Q: How does a binder cover a patch of greasy side chains bordered by long, positively charged arginines? That is the problem posed by this site on a Roadblock/LAMTOR2 domain-containing protein from Saprolegniaceae.

The target sequence is: MAVSSWDEASLPWAKFVEDLRVTGSHGPMFAGIIVFNPQGTVLHEEGWFNTTDAASKAALFAASTDDAMAISTIALGSDAFQVVRNDFGNLGAVGRHQRTGLLTQRSRIGVVATVIAWPHRLTTTWATMEAFGHRLRSAS

The starting design, an 80-residue helical minibinder, is: SKEIENFIESLFEKELDDEEIKKAVQEFASRVSDEDSLSSIEKEGEKVYEKYAKGDDEKEDKFYFIKQLLEFYVFQFLQQ

This is the structural model for those sequences.
């Protein structure tokens, strides 16, 4: 079940989150979606993030807004994500234990982070997240 | 591929301290180059995964992580 703290009628985020609910030949592409405002407040969370503690979410937000981040691992839920790409805060990370990936896109109005799981591939999903991030930054 | 091979081996030796992982990384690195397509790199990653992931669930998860890590590291070079 999705947990949201916004009025669906008044926020562009509802439309952007709906764009992430793509379904491919293997079912839904993203096993989790979380949205932060620019201050790190959770505006929306679903799937993987429903069971993730607040400290882990705060650490994820901090990592995704730190252009000079040296941290190579993000503990999140039941996995640990090895960061392997950081494009000015837009992160790509590989889960160590559960065949997962973590991807983030940063914008002026907040940060969107997603988790993918097998059989979805990080390399192909990165392109989807890049395209999403471009639309997000262009519209905000 | 020698350049990519050296880079990958250096990076994984620092971060991963497992002889079987080192062998898998070396084998992958010997078969790919920065001029290969993404699909070719993913095919070689799958071959290494299938060779080393036999056994229990822990091995399968470990080498799936290694497969994704290797593919994504090399994918970064293709975009540069």
């Amino acid at each position: 079940m999705a947990v949201s703290s916004w009025d669906e009628a008044s926020l562009p985020w509802a439309k952007f989150v709906e764009d992430l609910r793509v379904t491919g030949s293997h079912g839904p592409m993203f096993a989790g979606i979380i949205v932060f405002n620019p201050q790190g407040t959770v505006l929306h969370e679903e799937g993987w993030f429903n069971t993730t503690d607040a400290a882990s979410k705060a650490a994820l937000f901090a990592a995704s807004t730190d252009d000079a981040m040296a941290i190579s691992t993000i503990a999140l839920g039941s996995d640990a994500f090895q960061v392997v790409r950081n494009d000015f805060g837009n992160l790509g990370a590989v889960g160590r234990h559960q065949r997962t990936g973590l991807l983030t896109q940063r914008s002026r109005i907040g940060v969107v982070a997603t988790v993918i799981a097998w059989p979805h591939r990080l390399t192909t999903t990165w392109a989807t997240m890049e395209a999403f991030g471009h639309r997000l930054r262009s519209a905000s | 591929s020698k350049e990519i091979e050296n880079f990958i081996e250096s990076l994984f030796e620092k971060e991963l301290d497992d002889e079987e992982i080192k062998k898998a990384v070396q084998e992958f690195a010997s078969r790919v180059s920065d001029e290969d397509s993404l699909s070719s790199i993913e095919k070689e990653g799958e071959k290494v995964y299938e060779k080393y992931a036999k056994g229990d669930d822990e091995k399968e998860d470990k080498f799936y992580f290694i497969k994704q890590l290797l593919e994504f590291y090399v994918f970064q070079f293709l975009q540069q």

A: The binder lays helix 4 across the target's strand residues V84 and V94 and helical residues L122 and W126, while its acidic side chains pair with the target's R99 and R121. All structures and effects here come from computation, not experiment. Each trial alters the current lead, initially the starting design, and its substitutions are kept only if it improves on that lead.

Q: How would you characterise the binding outcome of E71D with F72E?

A: Greatly impaired binding is predicted, with no reliable placement on the target. Binder F72 in helix 4 lies among the target's V84, R85, G92, L122, T123 and W126, while E71 only grazes T123. Burying a charge in that largely nonpolar pocket is probably costly.

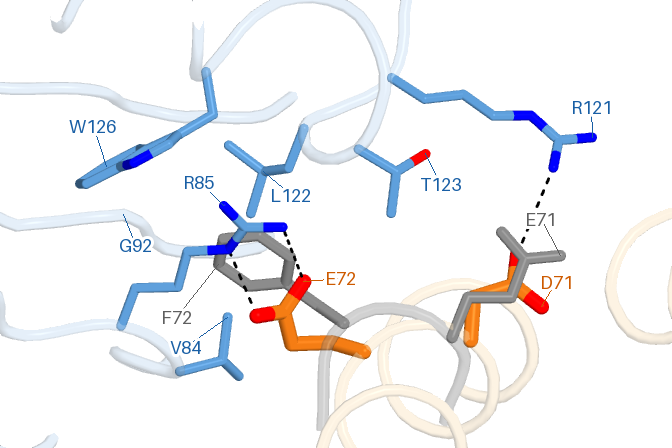
F72E and E71D near target V84, L122, T123 and W126, with old side chains gray, new ones orange and target residues blue. Only one of the repeated predictions is pictured each time, with dashes for its possible hydrogen bonds; a bond that most other predictions lack is treated as absent in the text.

Q: Is Y64Q with F72L a stronger binder, a weaker one, or no change?

A: A much weaker binder, as modelled, with an uncertain pose. Y64, also in helix 4, rests against the target's R99 and W118. Both replacements remove aromatic rings, and even nonpolar leucine may underfill the pocket, but their effects cannot be separated.

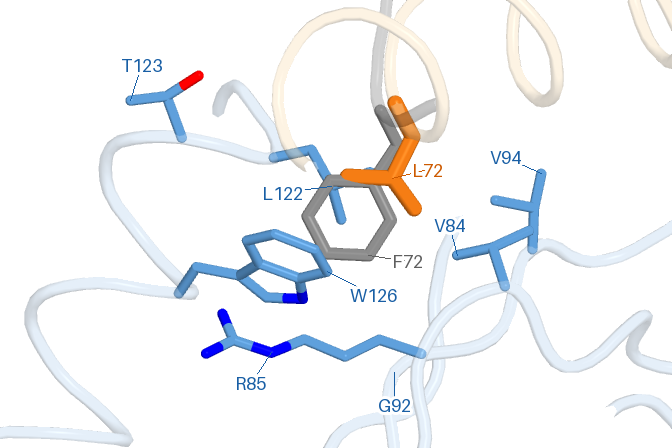
F72L among target V84, G92, L122 and W126.

Q: Would F7M with Q76L make it bind any differently?

A: Yes, more strongly by prediction, and this becomes the current lead. Position 76 in helix 4 trades a hydrogen bond to the target's V84 backbone for packing against R85 and W126. Leucine plausibly extends the nonpolar contact, although M7, with no steady target contact from helix 1, could contribute indirectly.

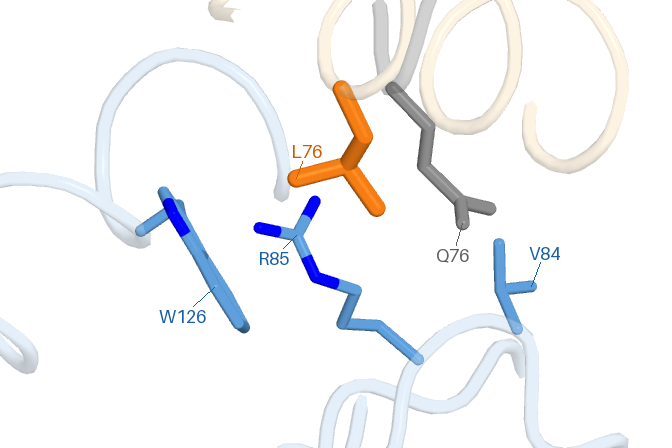
Q76L beside target V84, R85 and W126.

Q: Characterise the outcome of E15A with Q80K.

A: Predicted binding is impaired. The binder's loop residue E15 loses its salt bridge with target R96, and terminal K80 loses glutamine's faint touch on R85. Removing an acid and adding a base probably suits these arginines poorly.

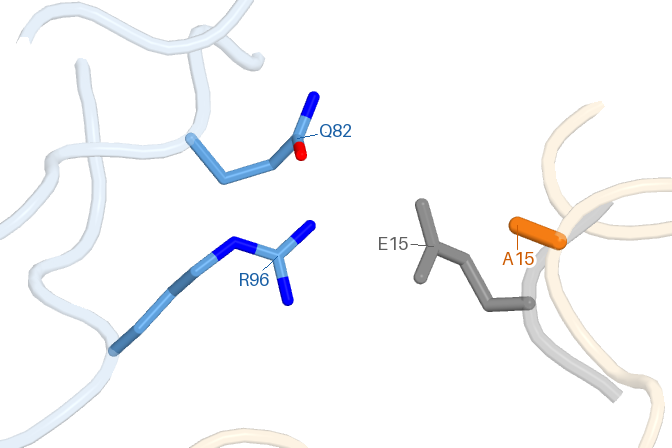
E15A near target Q82 and R96.

Q: Where does F65V with F75Y fall: stronger, weaker or unchanged?

A: Far weaker in the prediction, without a dependable pose. In helix 4, F65 covers the target's Q82, V94, G95 and R96, and F75 meets T123 and W126. Valine offers less surface and tyrosine adds a polar hydroxyl, so either could be responsible.

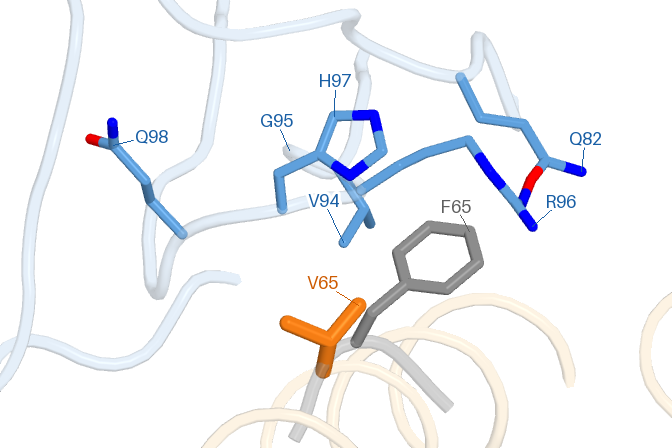
F65V near target Q82, V94, G95 and R96.

Q: Would L38P with E60S change binding relative to the current lead?

A: Yes, it is expected to bind more weakly. P38 gives up leucine's contact with target T123 and may distort helix 3. Serine at 60 in helix 4 hydrogen-bonds to target R99, which glutamate only brushes in the current lead, and binder D61 regains a salt bridge there, but these gains apparently fall short.

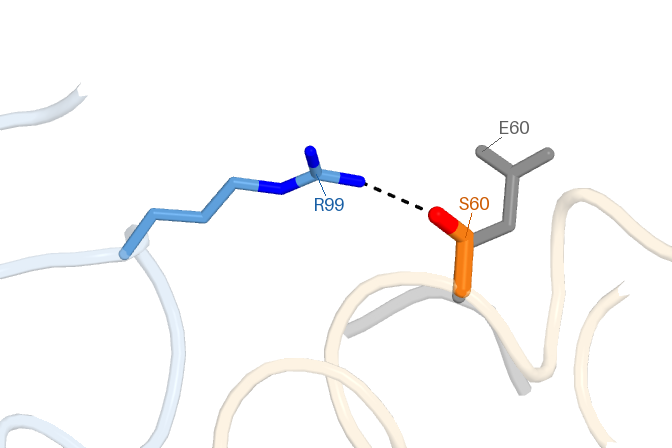
E60S beside target R99.

Q: What is the outcome of Y64L with E71S?

A: Severely impaired binding is computed, and no trustworthy pose emerges. Leucine lacks the flat ring that Y64 sets against target R99 and W118. That seems likelier to matter than E71's marginal contact with T123, though neither is tested alone.

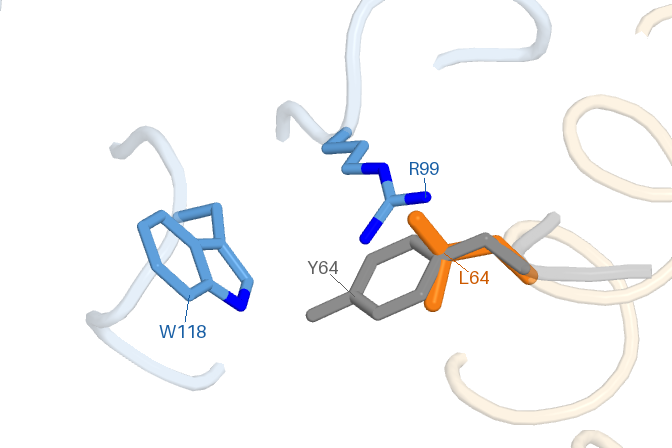
Y64L near target R99 and W118, with the variant laid onto the earlier design's pose.

Q: Sort F65M with L76M as stronger, weaker or no change.

A: A much weaker binder is predicted, and its placement is unresolved. Methionine keeps both positions nonpolar, but its flexible chain may replace neither the ring over target V94 and R96 nor the branched leucine against R85 and W126.

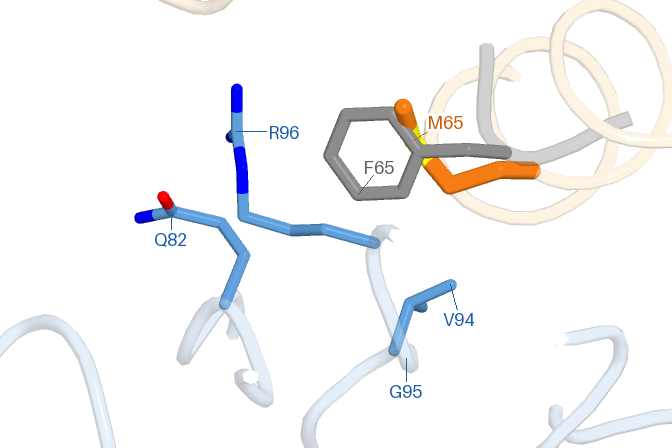
F65M near target Q82, V94, G95 and R96.

Q: Does L69G with F72Y bind any differently?

A: Yes, far more weakly as modelled, with no credible pose. Glycine removes the side chain touching target V94 and tends to loosen a helix, here helix 4. Tyrosine keeps the ring at 72 but brings a hydroxyl that the pocket may not accommodate.

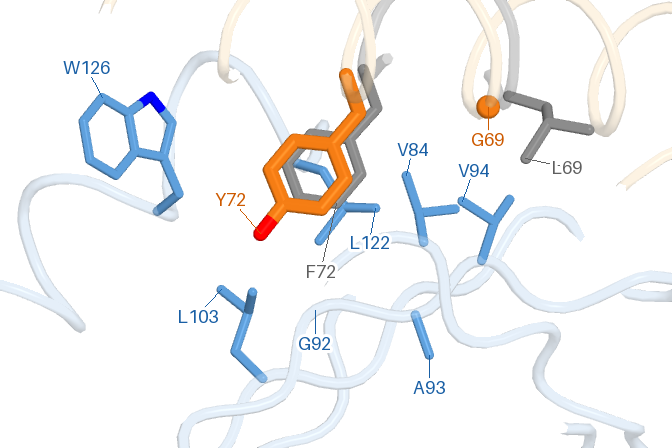
F72Y and L69G near target V84, V94, L122 and W126.

Q: How would you describe the outcome of Y64P with E71Y?

A: Predicted binding is heavily impaired, and the complex is uncertain. Proline removes the ring against target R99 and W118 and probably disrupts helix 4. Tyrosine at 71 exchanges an acid for bulk near target T123, with an unknown share in the loss.

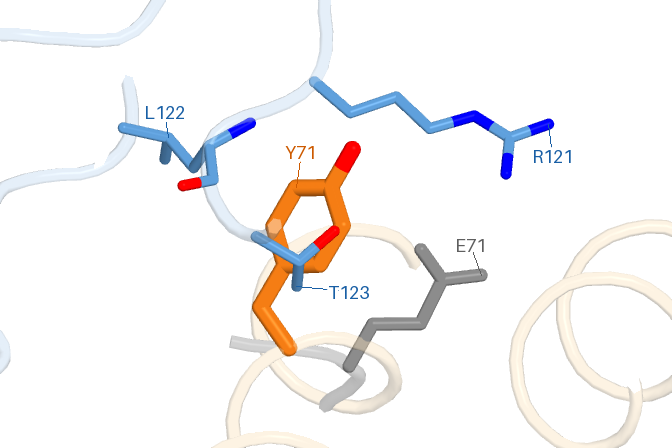
E71Y near target R121, L122 and T123, with the variant laid onto the earlier design's pose.

Q: Which bin takes F65L with L69V: stronger, weaker or no change?

A: Weaker, by prediction. L65 still reaches target V94 and R96 but loses Q82 and G95, while V69 touches V84 as well as V94. Despite some new contacts elsewhere, binder E42 and Q68 lose hydrogen bonds to the target's T123 and T100 backbone, suggesting that smaller side chains seat the helix less well.

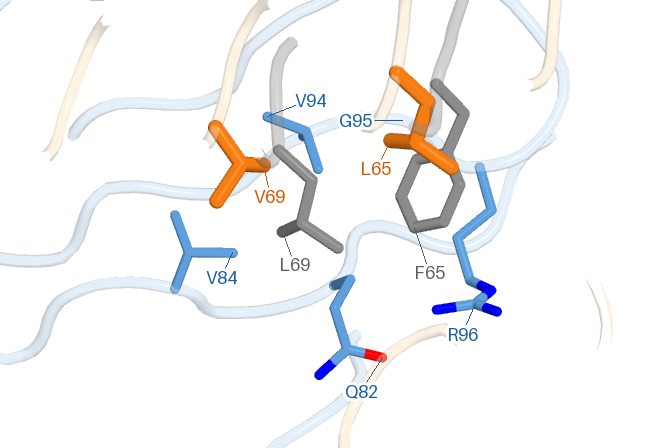
F65L and L69V beside target Q82, V84, V94 and R96.

Q: Would Y64H with F72L bind differently from the current lead?

A: Yes, much more weakly in the model. H64 still meets target R99 and W118, and L72 keeps V84, L122 and W126 but loses G92. Binder Q68 loses its backbone hydrogen bond, and K67 approaches the like-charged target R121. Touching similar neighbours evidently need not mean fitting them equally well.

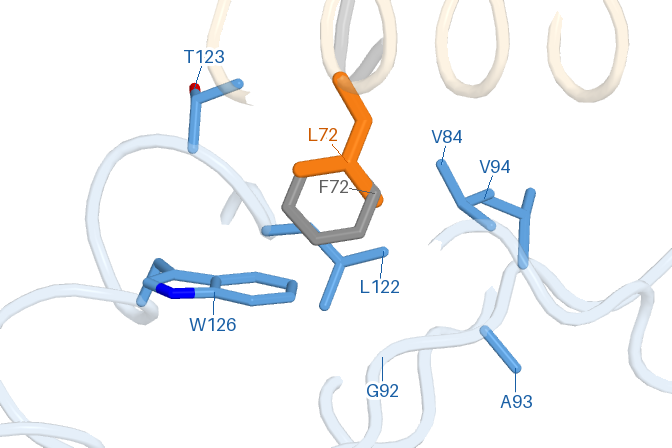
F72L among target V84, G92, L122 and W126.

Q: Characterise binding after F72R with Y73W.

A: It is predicted to be greatly impaired, with no settled pose. Arginine would put a charge between target V84 and L122, and tryptophan enlarges the neighbouring helix 4 residue that rests on V84. Burial of the charge is a likely problem, and crowding a possible one.

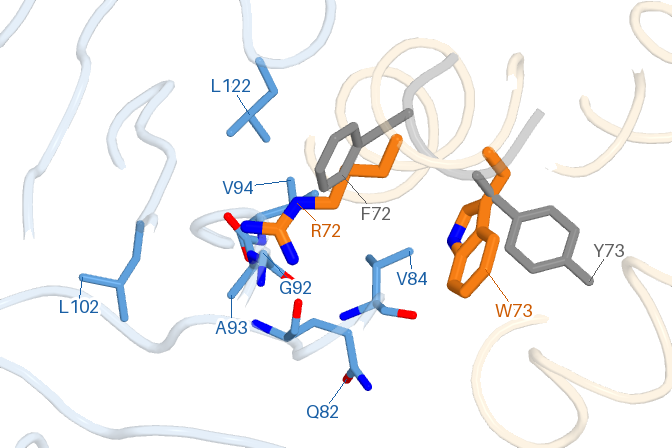
F72R and Y73W near target V84, V94 and L122, with the variant laid onto the earlier design's pose.

Q: Is E15W with F65L stronger, weaker or the same?

A: Far weaker, as computed, and not reliably placed. Both original side chains engage target R96, one by charge and one by packing. F65L costs less in its pairing with L69V, so E15W may add damage, or V69 may have compensated.

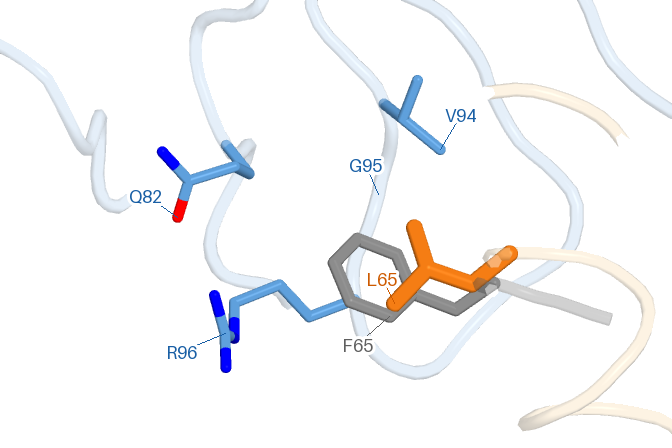
F65L near target Q82, V94, G95 and R96.

Q: Would L38Y with E42R alter binding?

A: Yes, weaker binding is predicted. In helix 3, Y38 keeps contact with target T123 and adds a hydrogen bond to it. R42, however, loses its own bond to T123 and replaces a salt bridge to target R121 with likely repulsion, which probably outweighs that gain.

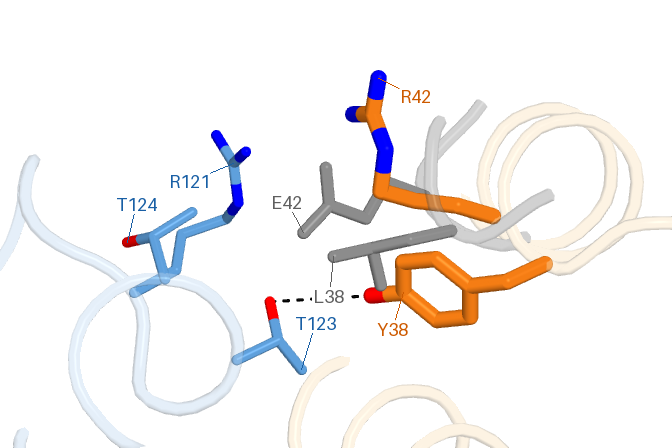
E42R and L38Y near target R121 and T123.

Q: What outcome follows from S40E with K62A?

A: Greatly improved binding is predicted, making this the current lead. Position 40 in helix 3 has no steady target contact before or after, and A62 in helix 4 only skims target R96. Binder D18 gains contact with Q82 and a salt bridge to R96, while L38 and E42 lose their hold on T123. Removing lysine's charge may ease the approach to R96, but neither substitution is isolated.

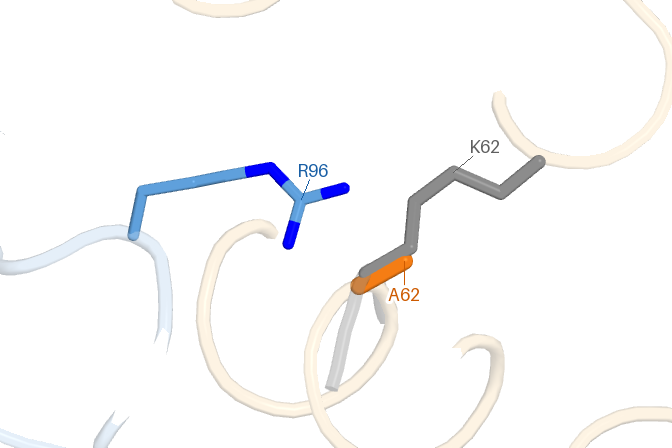
K62A beside target R96.

Q: Sort S10K with L69M: stronger, weaker or no change?

A: A weaker binder is expected. M69 reaches target Q82 and V84 in addition to V94, yet binder K22 loses hydrogen bonds to Q82 and the S72 backbone. The longer chain may disturb that polar edge. K10 in helix 1, like the serine before it, makes no lasting contact, but adds positive charge.

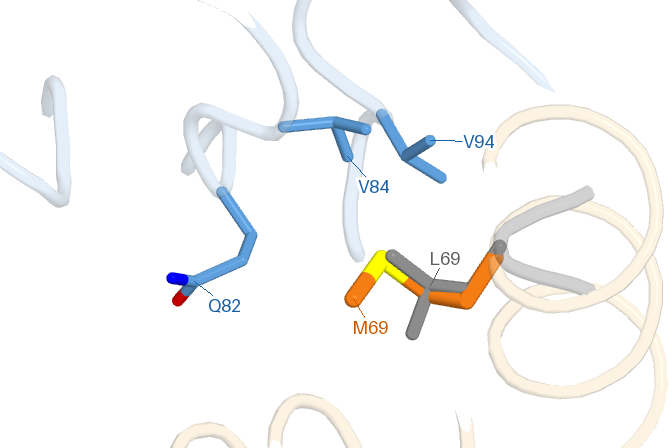
L69M beside target Q82, V84 and V94.

Q: Does E3L with I41L bind any differently from the current lead?

A: No, essentially no differently by prediction, so the lead stays. Neither position, in helices 1 and 3, steadily touches the target before or after. Binder E60 loses its salt bridge to R99 and Y64 its contact with W118, and the contacts do not explain why this costs so little.

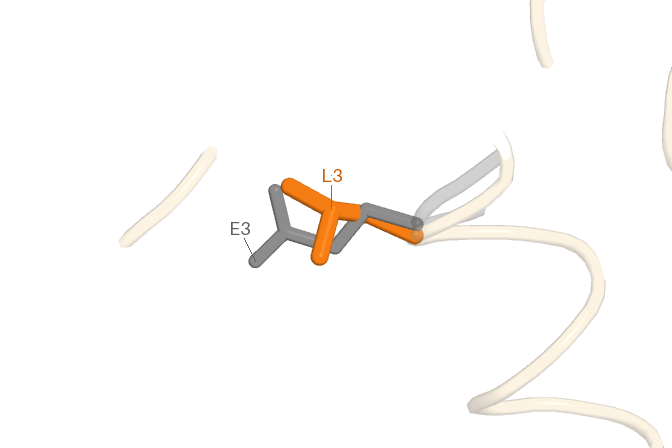
E3L, with no target residue close enough to be drawn.

Q: Characterise the outcome of E19F with Q68R.

A: Modelled binding is badly impaired, and the binder shifts. Q68 in helix 4 lies against target V94 and hydrogen-bonds to the T100 backbone, whereas arginine only grazes V94, W118 and the like-charged R121. F19 in helix 2 loses glutamate's light touch on target S72 and Q82, and binder K22 lets go of both. Poorer polar anchoring is a plausible cause.

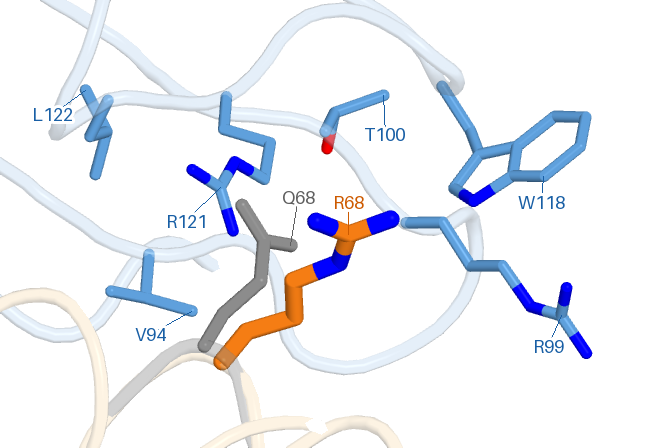
Q68R near target V94, T100, W118 and R121.

Q: Which design is best overall?

A: The one carrying F7M, S40E, K62A and Q76L, predicted to bind far better than the start and with a confidently modelled interface.

Its sequence is: SKEIENMIESLFEKELDDEEIKKAVQEFASRVSDEDSLSEIEKEGEKVYEKYAKGDDEKEDAFYFIKQLLEFYVFLFLQQ

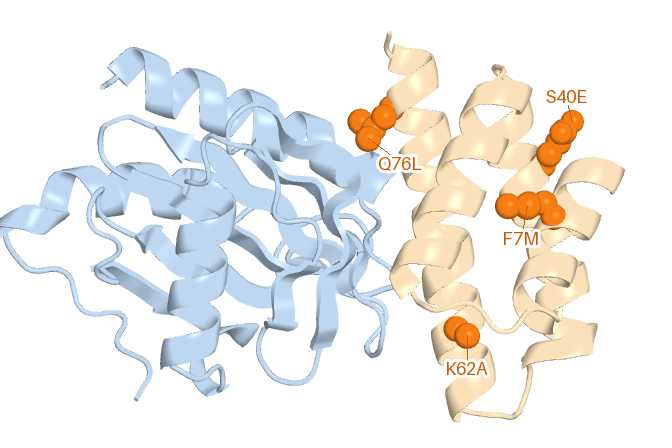
The final complex, with the target pale blue, the binder pale orange and side chains that differ from the start as orange spheres.

Q: What does this target want from a binder?

A: The predictions favor an aromatic and leucine face on helix 4: F72 in the target's V84, G92, L122 and W126 pocket, F65 over Q82, V94 and R96, and Y64 against R99 and W118. Around these, L69 meets V94, Y73 meets V84, and F75 and L76 meet W126.

At the rim, they favor binder Q68 bonding to the T100 backbone, K22 bonding to Q82 and nearby backbone, and acids facing the target's arginines: D18 at R96, E60 at R99, and E42 and E71 at R121. Small, uncharged alanine at 62 also appears to suit the site.

They disfavor shrinking the central rings, putting charge at 72, placing proline or glycine in the contacting helices, and pointing basic residues at the arginines. Because every substitution comes paired with another, these preferences for individual positions remain inferences.